Reshaping a nanobody against dihydroneopterin aldolase

The starting design is a nanobody modelled against dihydroneopterin aldolase, a folate biosynthesis enzyme, from Alphaproteobacteria. Structures and effects on binding are all computer predictions, not measurements.

Target: MPESNLKRHFQLYGIEVICSIGIHQFERDAPQRILIDLDVHLDPDKEPSADNIKEALDYDTVRSAVLELSKSTHFDLQETLARQIFDLVLKMPTVIGVSVRTCKPDVYSDIREAAYILSNC

Starting nanobody: QVQLVESGGGLVQAGGSLRLSCAASGSSFTIITGGWYRQAPGKQRELVATIFKYDRTHYADSVKGRFTISRDNAKNTVYLQMNSLKPEDTAVYYCRHEVTRYGERAAYWGQGTQVTVSS

In silico complex, binder last:
């Protein structure tokens, strides 16, 4: 009973990427700083049975895949970037839920962050 | 309109230093993000350094540890301190700033300043 109620997740917060994003021409001409926060929820029934990375989700792989995707092309919208990150991570083994927050911290002098969140958890 | 004027370029021997300045002039603007780019003959223009809000910085791998970007908001000027210069740093250096002006977002480029590093 206690073990059947367990929840498992990783958090990768503050991922910084220099990437191409935005609808304005000047945004296509130069990359911007984007901050990404991930919550990655794992199947409670697939907890590693041994102390072995081969039985676990490797968050180095998650981090690398998200960085590669974010730099792969120009995105017009934060919604598109967030959706692609969400779909990428949700397809990984043992993952049952994902929350993605993308953030543009450098858009306005009077707004600290322009952020978008996509989540199924 | 905002105008950007680079200065401080020139000829220097390898291992030497230069300090580039980018002075912005115009009315009713705020610089949000400052940056330096360079273009060598026959090559694409490349990012060298960026200074974001709250002086958060980013550098190209080829200049990290040798170049420092900074700003003086009172003077509307962004600087690039270039130390330990190499012949490979030879290029025209351009400043580019993202600003807000009357609530609108825009970017402006300078005309460029030549940096030549001799061996």
């Amino acid at each position: 009973m206690p073990e059947s109620n367990l929840k498992r997740h990783f958090q990768l917060y503050g991922i910084e990427v220099i990437c191409s994003i935005g609808i304005h021409q000047f945004e296509r001409d130069a990359p911007q700083r984007i901050l990404i926060d991930l919550d990655v929820h794992l199947d409670p029934d697939k907890e590693p049975s041994a102390d072995n990375i081969k039985e676990a989700l490797d968050y180095d792989t998650v981090r690398s895949a998200v960085l590669e995707l974010s730099k792969s092309t120009h995105f017009d919208l934060q919604e598109t970037l967030a959706r692609q990150i969400f779909d990428l991570v949700l397809k990984m083994p043992t993952v049952i839920g994902v929350s993605v927050r993308t953030c543009k911290p450098d858009v306005y002098s009077d707004i600290r962050e322009a952020a978008y969140i996509l989540s199924n958890c | 309109q905002v105008q950007l004027v680079e200065s401080g370029g020139g000829l220097v021997q390898a291992g030497g230093s230069l300090r580039l300045s980018c002075a912005a002039s115009g009315s009713s603007f705020t610089i949000i993000t400052g940056g330096w780019y360079r273009q060598a003959p026959g090559k694409q223009r490349e990012l060298v350094a960026t200074i974001f809000k709250y002086d958060r910085t980013h550098y190209a791998d080829s200049v990290k540890g040798r170049f420092t970007i900074s700003r003086d908001n009172a003077k509307n000027t962004v600087y690039l301190q270039m130390n330990s210069l190499k012949p490979e740093d030879t290029a025209v250096y351009y400043c580019r700033h993202e600003v807000t002006r009357y609530g609108e977002r825009a970017a402006y480029w300078g005309q460029g300043t030549q940096v030549t590093v001799s061996s």

Numbering is sequential along each chain. In CDR2, Phe52 lies against target Ile18, Arg33 and Asp106, with His58 also on Ile18. Lys53 hydrogen-bonds to the target loop spanning Pro105 to Ile111, and Arg56 pairs with target Glu16. CDR3 gathers around target Phe26, on a helix, while Ile32 of CDR1 touches the loop. Each variant is built on the incumbent, the best design so far, and compared with it.

1. F52N+R105Y ranks far lower, and no reliable pose emerges. Asparagine cannot match the broad surface Phe52 lays on target Ile18 and Arg33, while tyrosine lacks the charge that paired CDR3's Arg105 with target Glu27. Either loss could contribute.

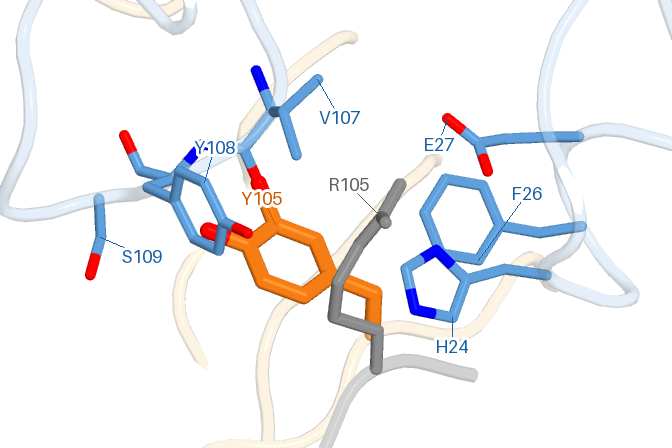
R105Y near target Phe26, Glu27 and Tyr108, with the old side chain gray, the new one orange and target residues blue. These views use one predicted model apiece and draw its polar contacts as dashes; the text follows the consensus of the predictions, so the two can differ.

2. K53D+T100D also ranks far lower, leaving the placement uncertain. Lys53 donated hydrogen bonds to the backbone of target Pro105, Tyr108 and Ile111, which a short, negative aspartate cannot do. That is the likelier cause, since Thr100 in CDR3 only grazed target Val107.

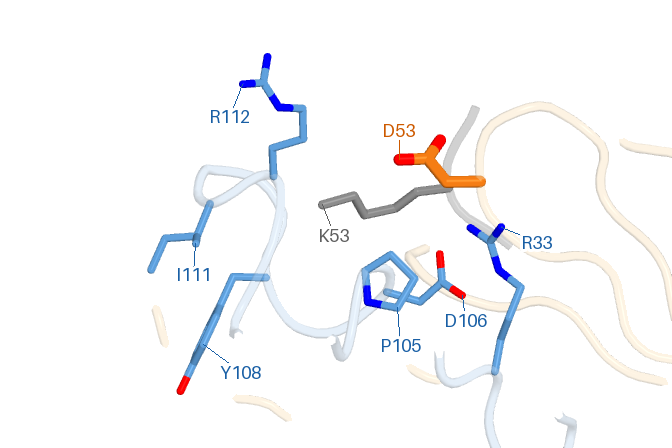
K53D beside target Pro105, Asp106, Tyr108 and Ile111.

3. R56K+A106G ranks higher and becomes the incumbent. Lys56 still rests on target Arg33 but loses both the salt bridge to Glu16 and the close approach of like charges at Arg33, so reduced repulsion may help. In CDR3, Gly106 brushes target Phe26 just as alanine did.

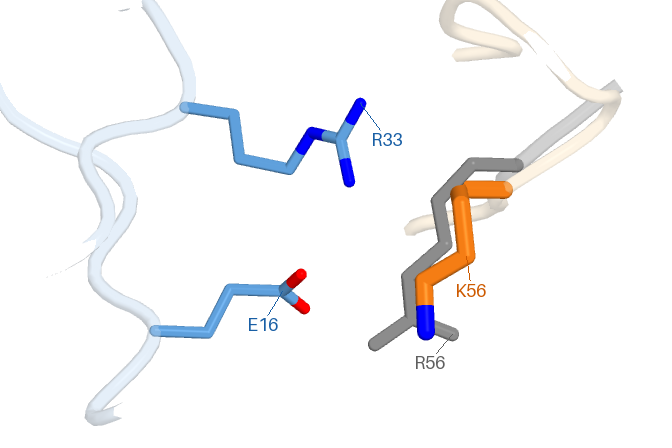
R56K with target Glu16 and Arg33.

4. Y54E+E98Q+Y102D ranks higher again and is carried forward. CDR3's Gln98 keeps the contact with target Phe26 while shedding a charge, which may suit that aromatic neighbor. Position 54 in CDR2 loses a faint touch on target Arg112, and position 102 in CDR3 has no lasting contact before or after. The contacts do not clearly explain the gain.

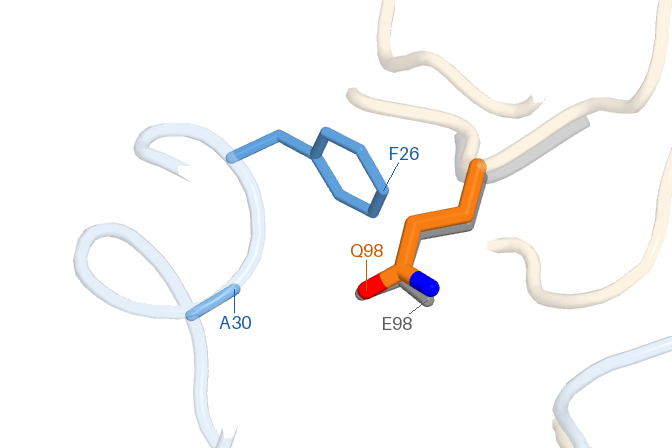
E98Q near target Phe26 and Ala30.

5. With G34A+K56S+R105V, the design ranks higher, and this variant takes over. Ser56 hydrogen-bonds to target Arg33, putting a small neutral partner beside its positive charge. Val105 retains packing on target Phe26 and Tyr108, giving up the Val107 contact and Glu27 salt bridge but escaping the like charge of target Lys104. Ala34 in CDR1 makes no steady contact, though nearby Ile32 and Thr33 now reach target Tyr108 and Asp106, respectively. Removing two positive charges plausibly helps, but no mutation is tested alone.

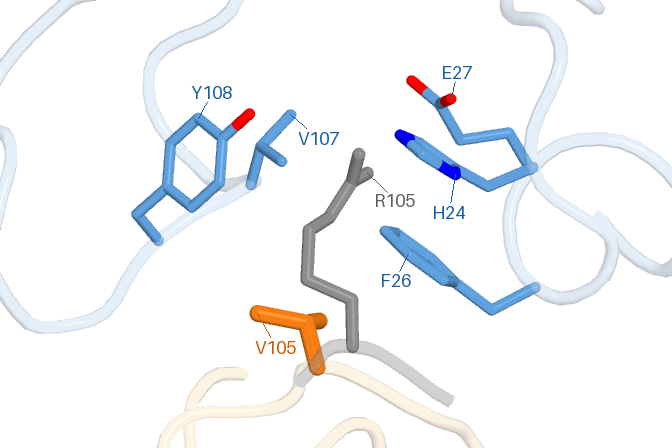
R105V among target Phe26, Glu27, Val107 and Tyr108.

6. F52I+H58S+V105Y ranks far lower, with no dependable pose. Both binder rings that covered target Ile18 are gone, probably leaving that hydrophobic strand residue poorly buried. Tyrosine also adds bulk where valine met target Phe26 and Tyr108.

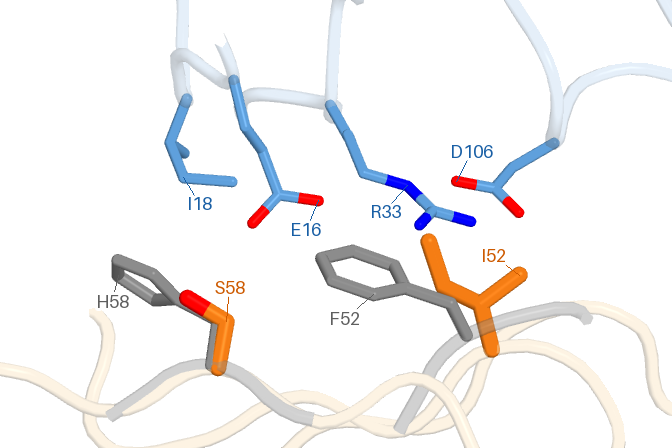
F52I+H58S laid onto the incumbent's pose, near target Glu16, Ile18, Arg33 and Asp106.

7. F52S+T100V+G106E falls far lower in rank. Ser52 hydrogen-bonds to target Asp106 but abandons the packing on Ile18 and Arg33, apparently a poor trade. Valine cannot make the hydrogen bond that Thr100 forms with target Ser109 in the incumbent, and Glu106 merely skims target Phe26. The backbone bond from Lys53 to target Asp106 also disappears.

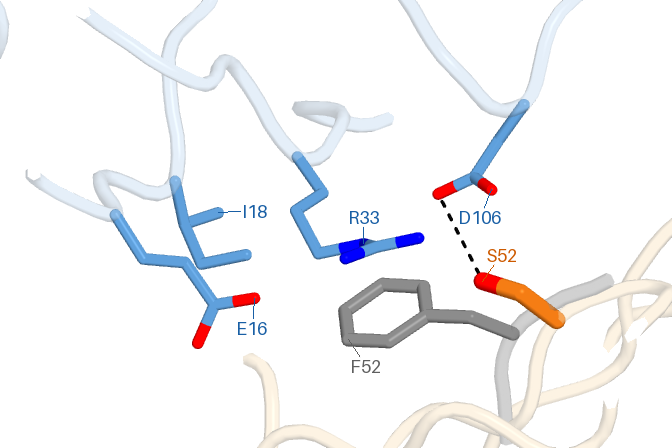
F52S facing target Ile18, Arg33 and Asp106.

8. F52W+R96L+V105Y ranks lower. Trp52 keeps all of phenylalanine's partners, and Tyr105 adds hydrogen bonds to target Ser109. In CDR3, Leu96 still touches target Ala30 but loses arginine's salt bridge to Asp29 and hydrogen bond to the Phe26 backbone. Ser56 also lets go of target Arg33. These polar losses may outweigh the new bonds.

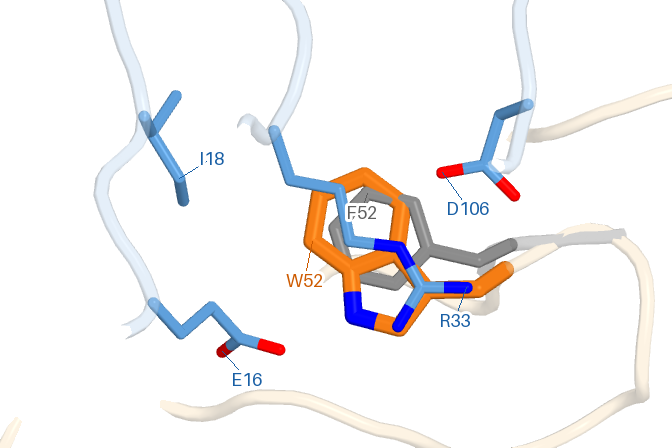
F52W against target Ile18, Arg33 and Asp106.

9. R96E+V105L ranks far lower. Glu96 forfeits the same two arginine bonds, hardly reaches target Ala30 and brings a negative charge toward the acidic Asp29. Leu105 stays on target Phe26 but exchanges Tyr108 for Val107. The charge reversal seems the more damaging change.

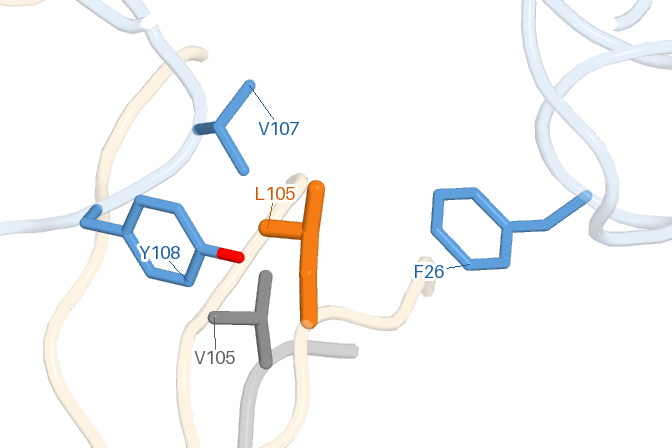
V105L with target Phe26, Val107 and Tyr108.

10. For F52K+S56L+A107S, the rank is far lower and the binding geometry unresolved. Lysine would put a positive charge where the Phe52 ring met target Arg33, and leucine cannot keep Ser56's hydrogen bond to that arginine. Serine also makes CDR3's small contact with target Phe26 more polar.

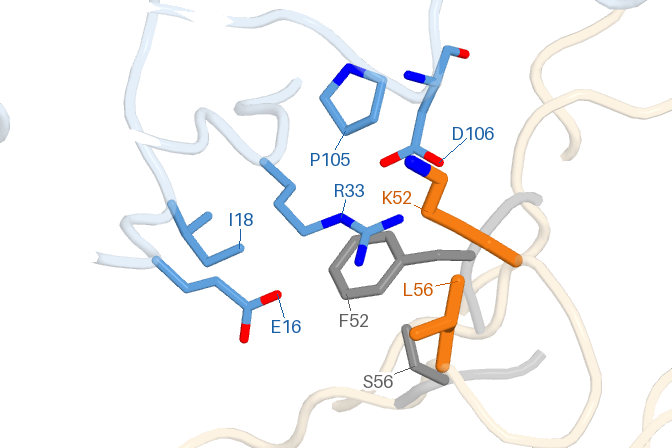
F52K+S56L overlaid on the incumbent's pose, beside target Glu16, Ile18, Arg33 and Asp106.

11. F52Y+H58D+V105I ranks far lower. Tyr52 holds target Arg33 and Asp106, but neither it nor Asp58 covers Ile18, and Asp58 sits near the like-charged target Glu16. Ile105 adds packing on target Val107, yet Lys53, Gln98 and Thr100 each lose a hydrogen bond to that loop. Uncovering Ile18 and crowding two acids together probably both hurt.

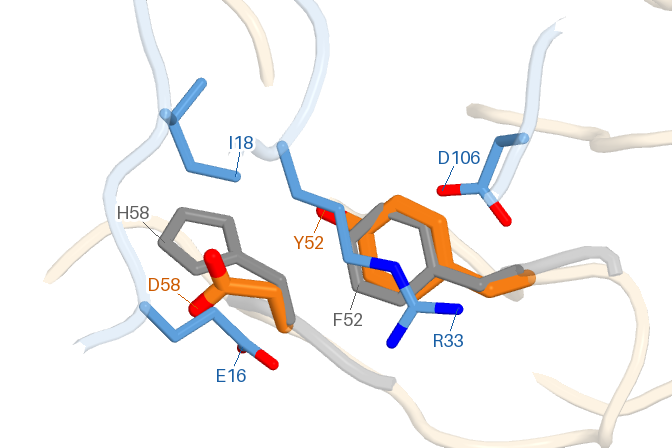
F52Y+H58D near target Glu16, Ile18, Arg33 and Asp106.

12. S56R+Q98A+V105R ranks lower. The restored arginines regain salt bridges to target Glu16 and Glu27, along with unfavorable proximity to Arg33 and Lys104. Ala98 loses the packing on target Phe26 and the bonds to the Asp106 and Val107 backbone that Gln98 makes in the incumbent. Arg96 also loses its salt bridge to target Asp29, so the new ion pairs come at a price.

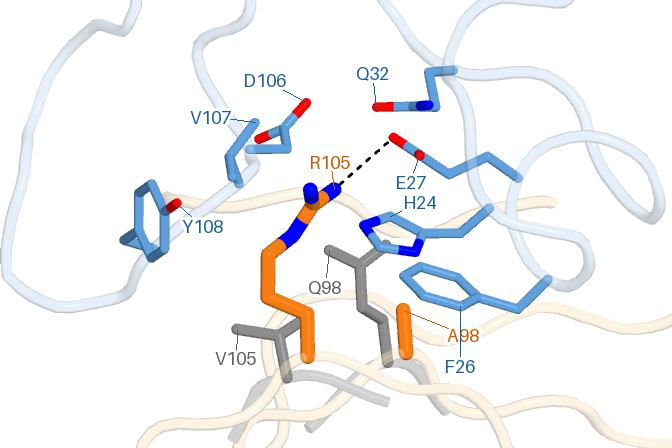
Q98A+V105R around target Phe26, Glu27, Asp106 and Val107.

13. E54Y+S56K+V105R likewise ranks lower. Tyr54 only grazes target Arg112. Lys56 now pairs with target Glu16 but comes close to the positive Arg33, and Arg105 pairs with target Glu27. Meanwhile Arg96 loses its bridge to target Asp29, and Gln98 its bond to target Val107. Long positive side chains at 56 and 105 again seem to disturb other contacts.

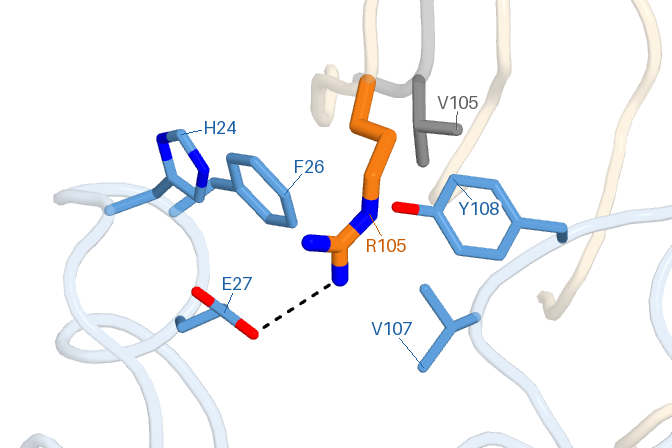
V105R beside target Phe26, Glu27, Val107 and Tyr108.

14. F52W+Q98M comes out lower. Trp52 preserves the old packing and extends it to target Gln32. Met98 lies against target Phe26 and Val107 but cannot reproduce glutamine's hydrogen bonds to the loop backbone. Those bonds may be worth more than added hydrophobic contact, although tryptophan could carry its own cost.

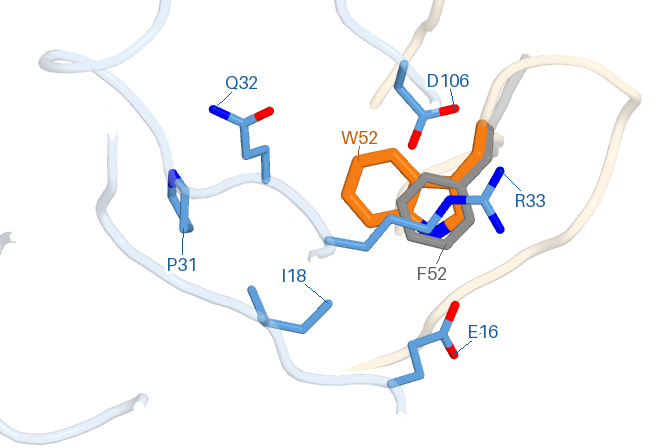
F52W with target Ile18, Gln32, Arg33 and Asp106.

15. F52D+Q98Y+V105K ranks far lower and yields no trustworthy pose. Aspartate removes the ring over target Ile18 and would place an acid near target Asp106. Tyrosine replaces the amide that bonded to the target loop, and lysine returns a positive charge beside target Phe26. Their separate effects are unknown.

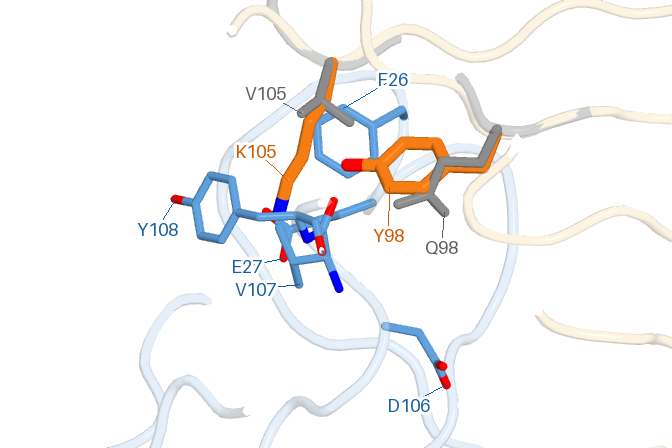
Q98Y+V105K laid onto the incumbent's pose, near target Phe26, Glu27, Asp106 and Val107.

16. F52I+T100I+V105Y ranks far lower, without a settled placement. Ile100 lacks the hydroxyl that bonded to target Ser109. Because Tyr105 is compatible with a pose in variant 8, suspicion falls more on Ile52, whose branched chain may fit poorly where a flat ring spanned target Ile18 and Arg33.

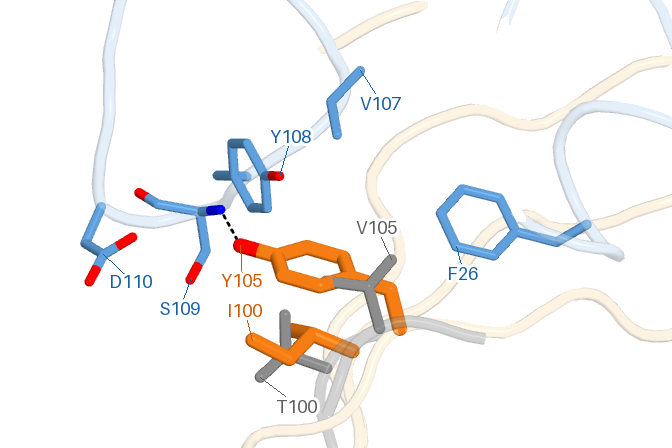
T100I+V105Y near target Phe26, Tyr108 and Ser109.

The best design is variant 5, which differs from the start by G34A+Y54E+R56S+E98Q+Y102D+R105V+A106G. It ranks far higher than the starting nanobody, and its predicted interface is moderately confident.

Final nanobody: QVQLVESGGGLVQAGGSLRLSCAASGSSFTIITAGWYRQAPGKQRELVATIFKEDSTHYADSVKGRFTISRDNAKNTVYLQMNSLKPEDTAVYYCRHQVTRDGEVGAYWGQGTQVTVSS

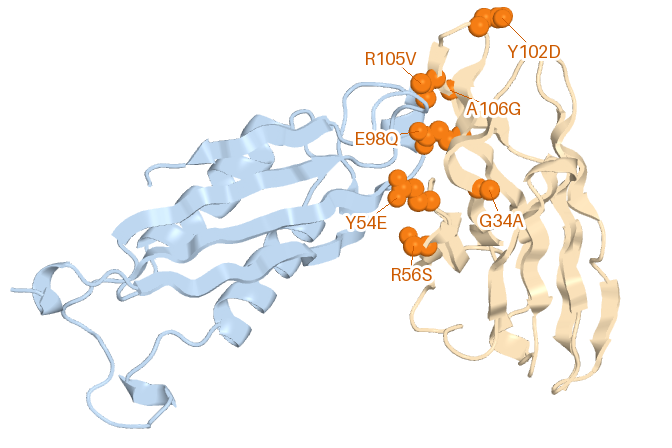
The final complex, with the target pale blue, the binder pale orange and side chains that differ from the start as orange spheres.

Since mutations were always combined, preferences at single positions are inferences. On the target's strands, the predictions favor binder Phe52 and His58 covering Ile18, with a small, neutral Ser56 bonding to Arg33. Every variant replacing Phe52 ranks lower, those with tryptophan least severely. The target's loop calls for hydrogen-bond partners: binder Lys53 and Gln98 for its backbone, and Thr100 for Ser109. At the helix, the predictions favor binder Arg96 pairing with target Asp29, and compact Val105 and Ala107 against target Phe26.

They disfavor acids at binder positions 53, 58 and 96, and trading the loop's hydrogen bonds for hydrophobic bulk. Long positive side chains at 56 and 105 also appear best avoided, even when they form salt bridges, because the target's acids there have positive neighbors.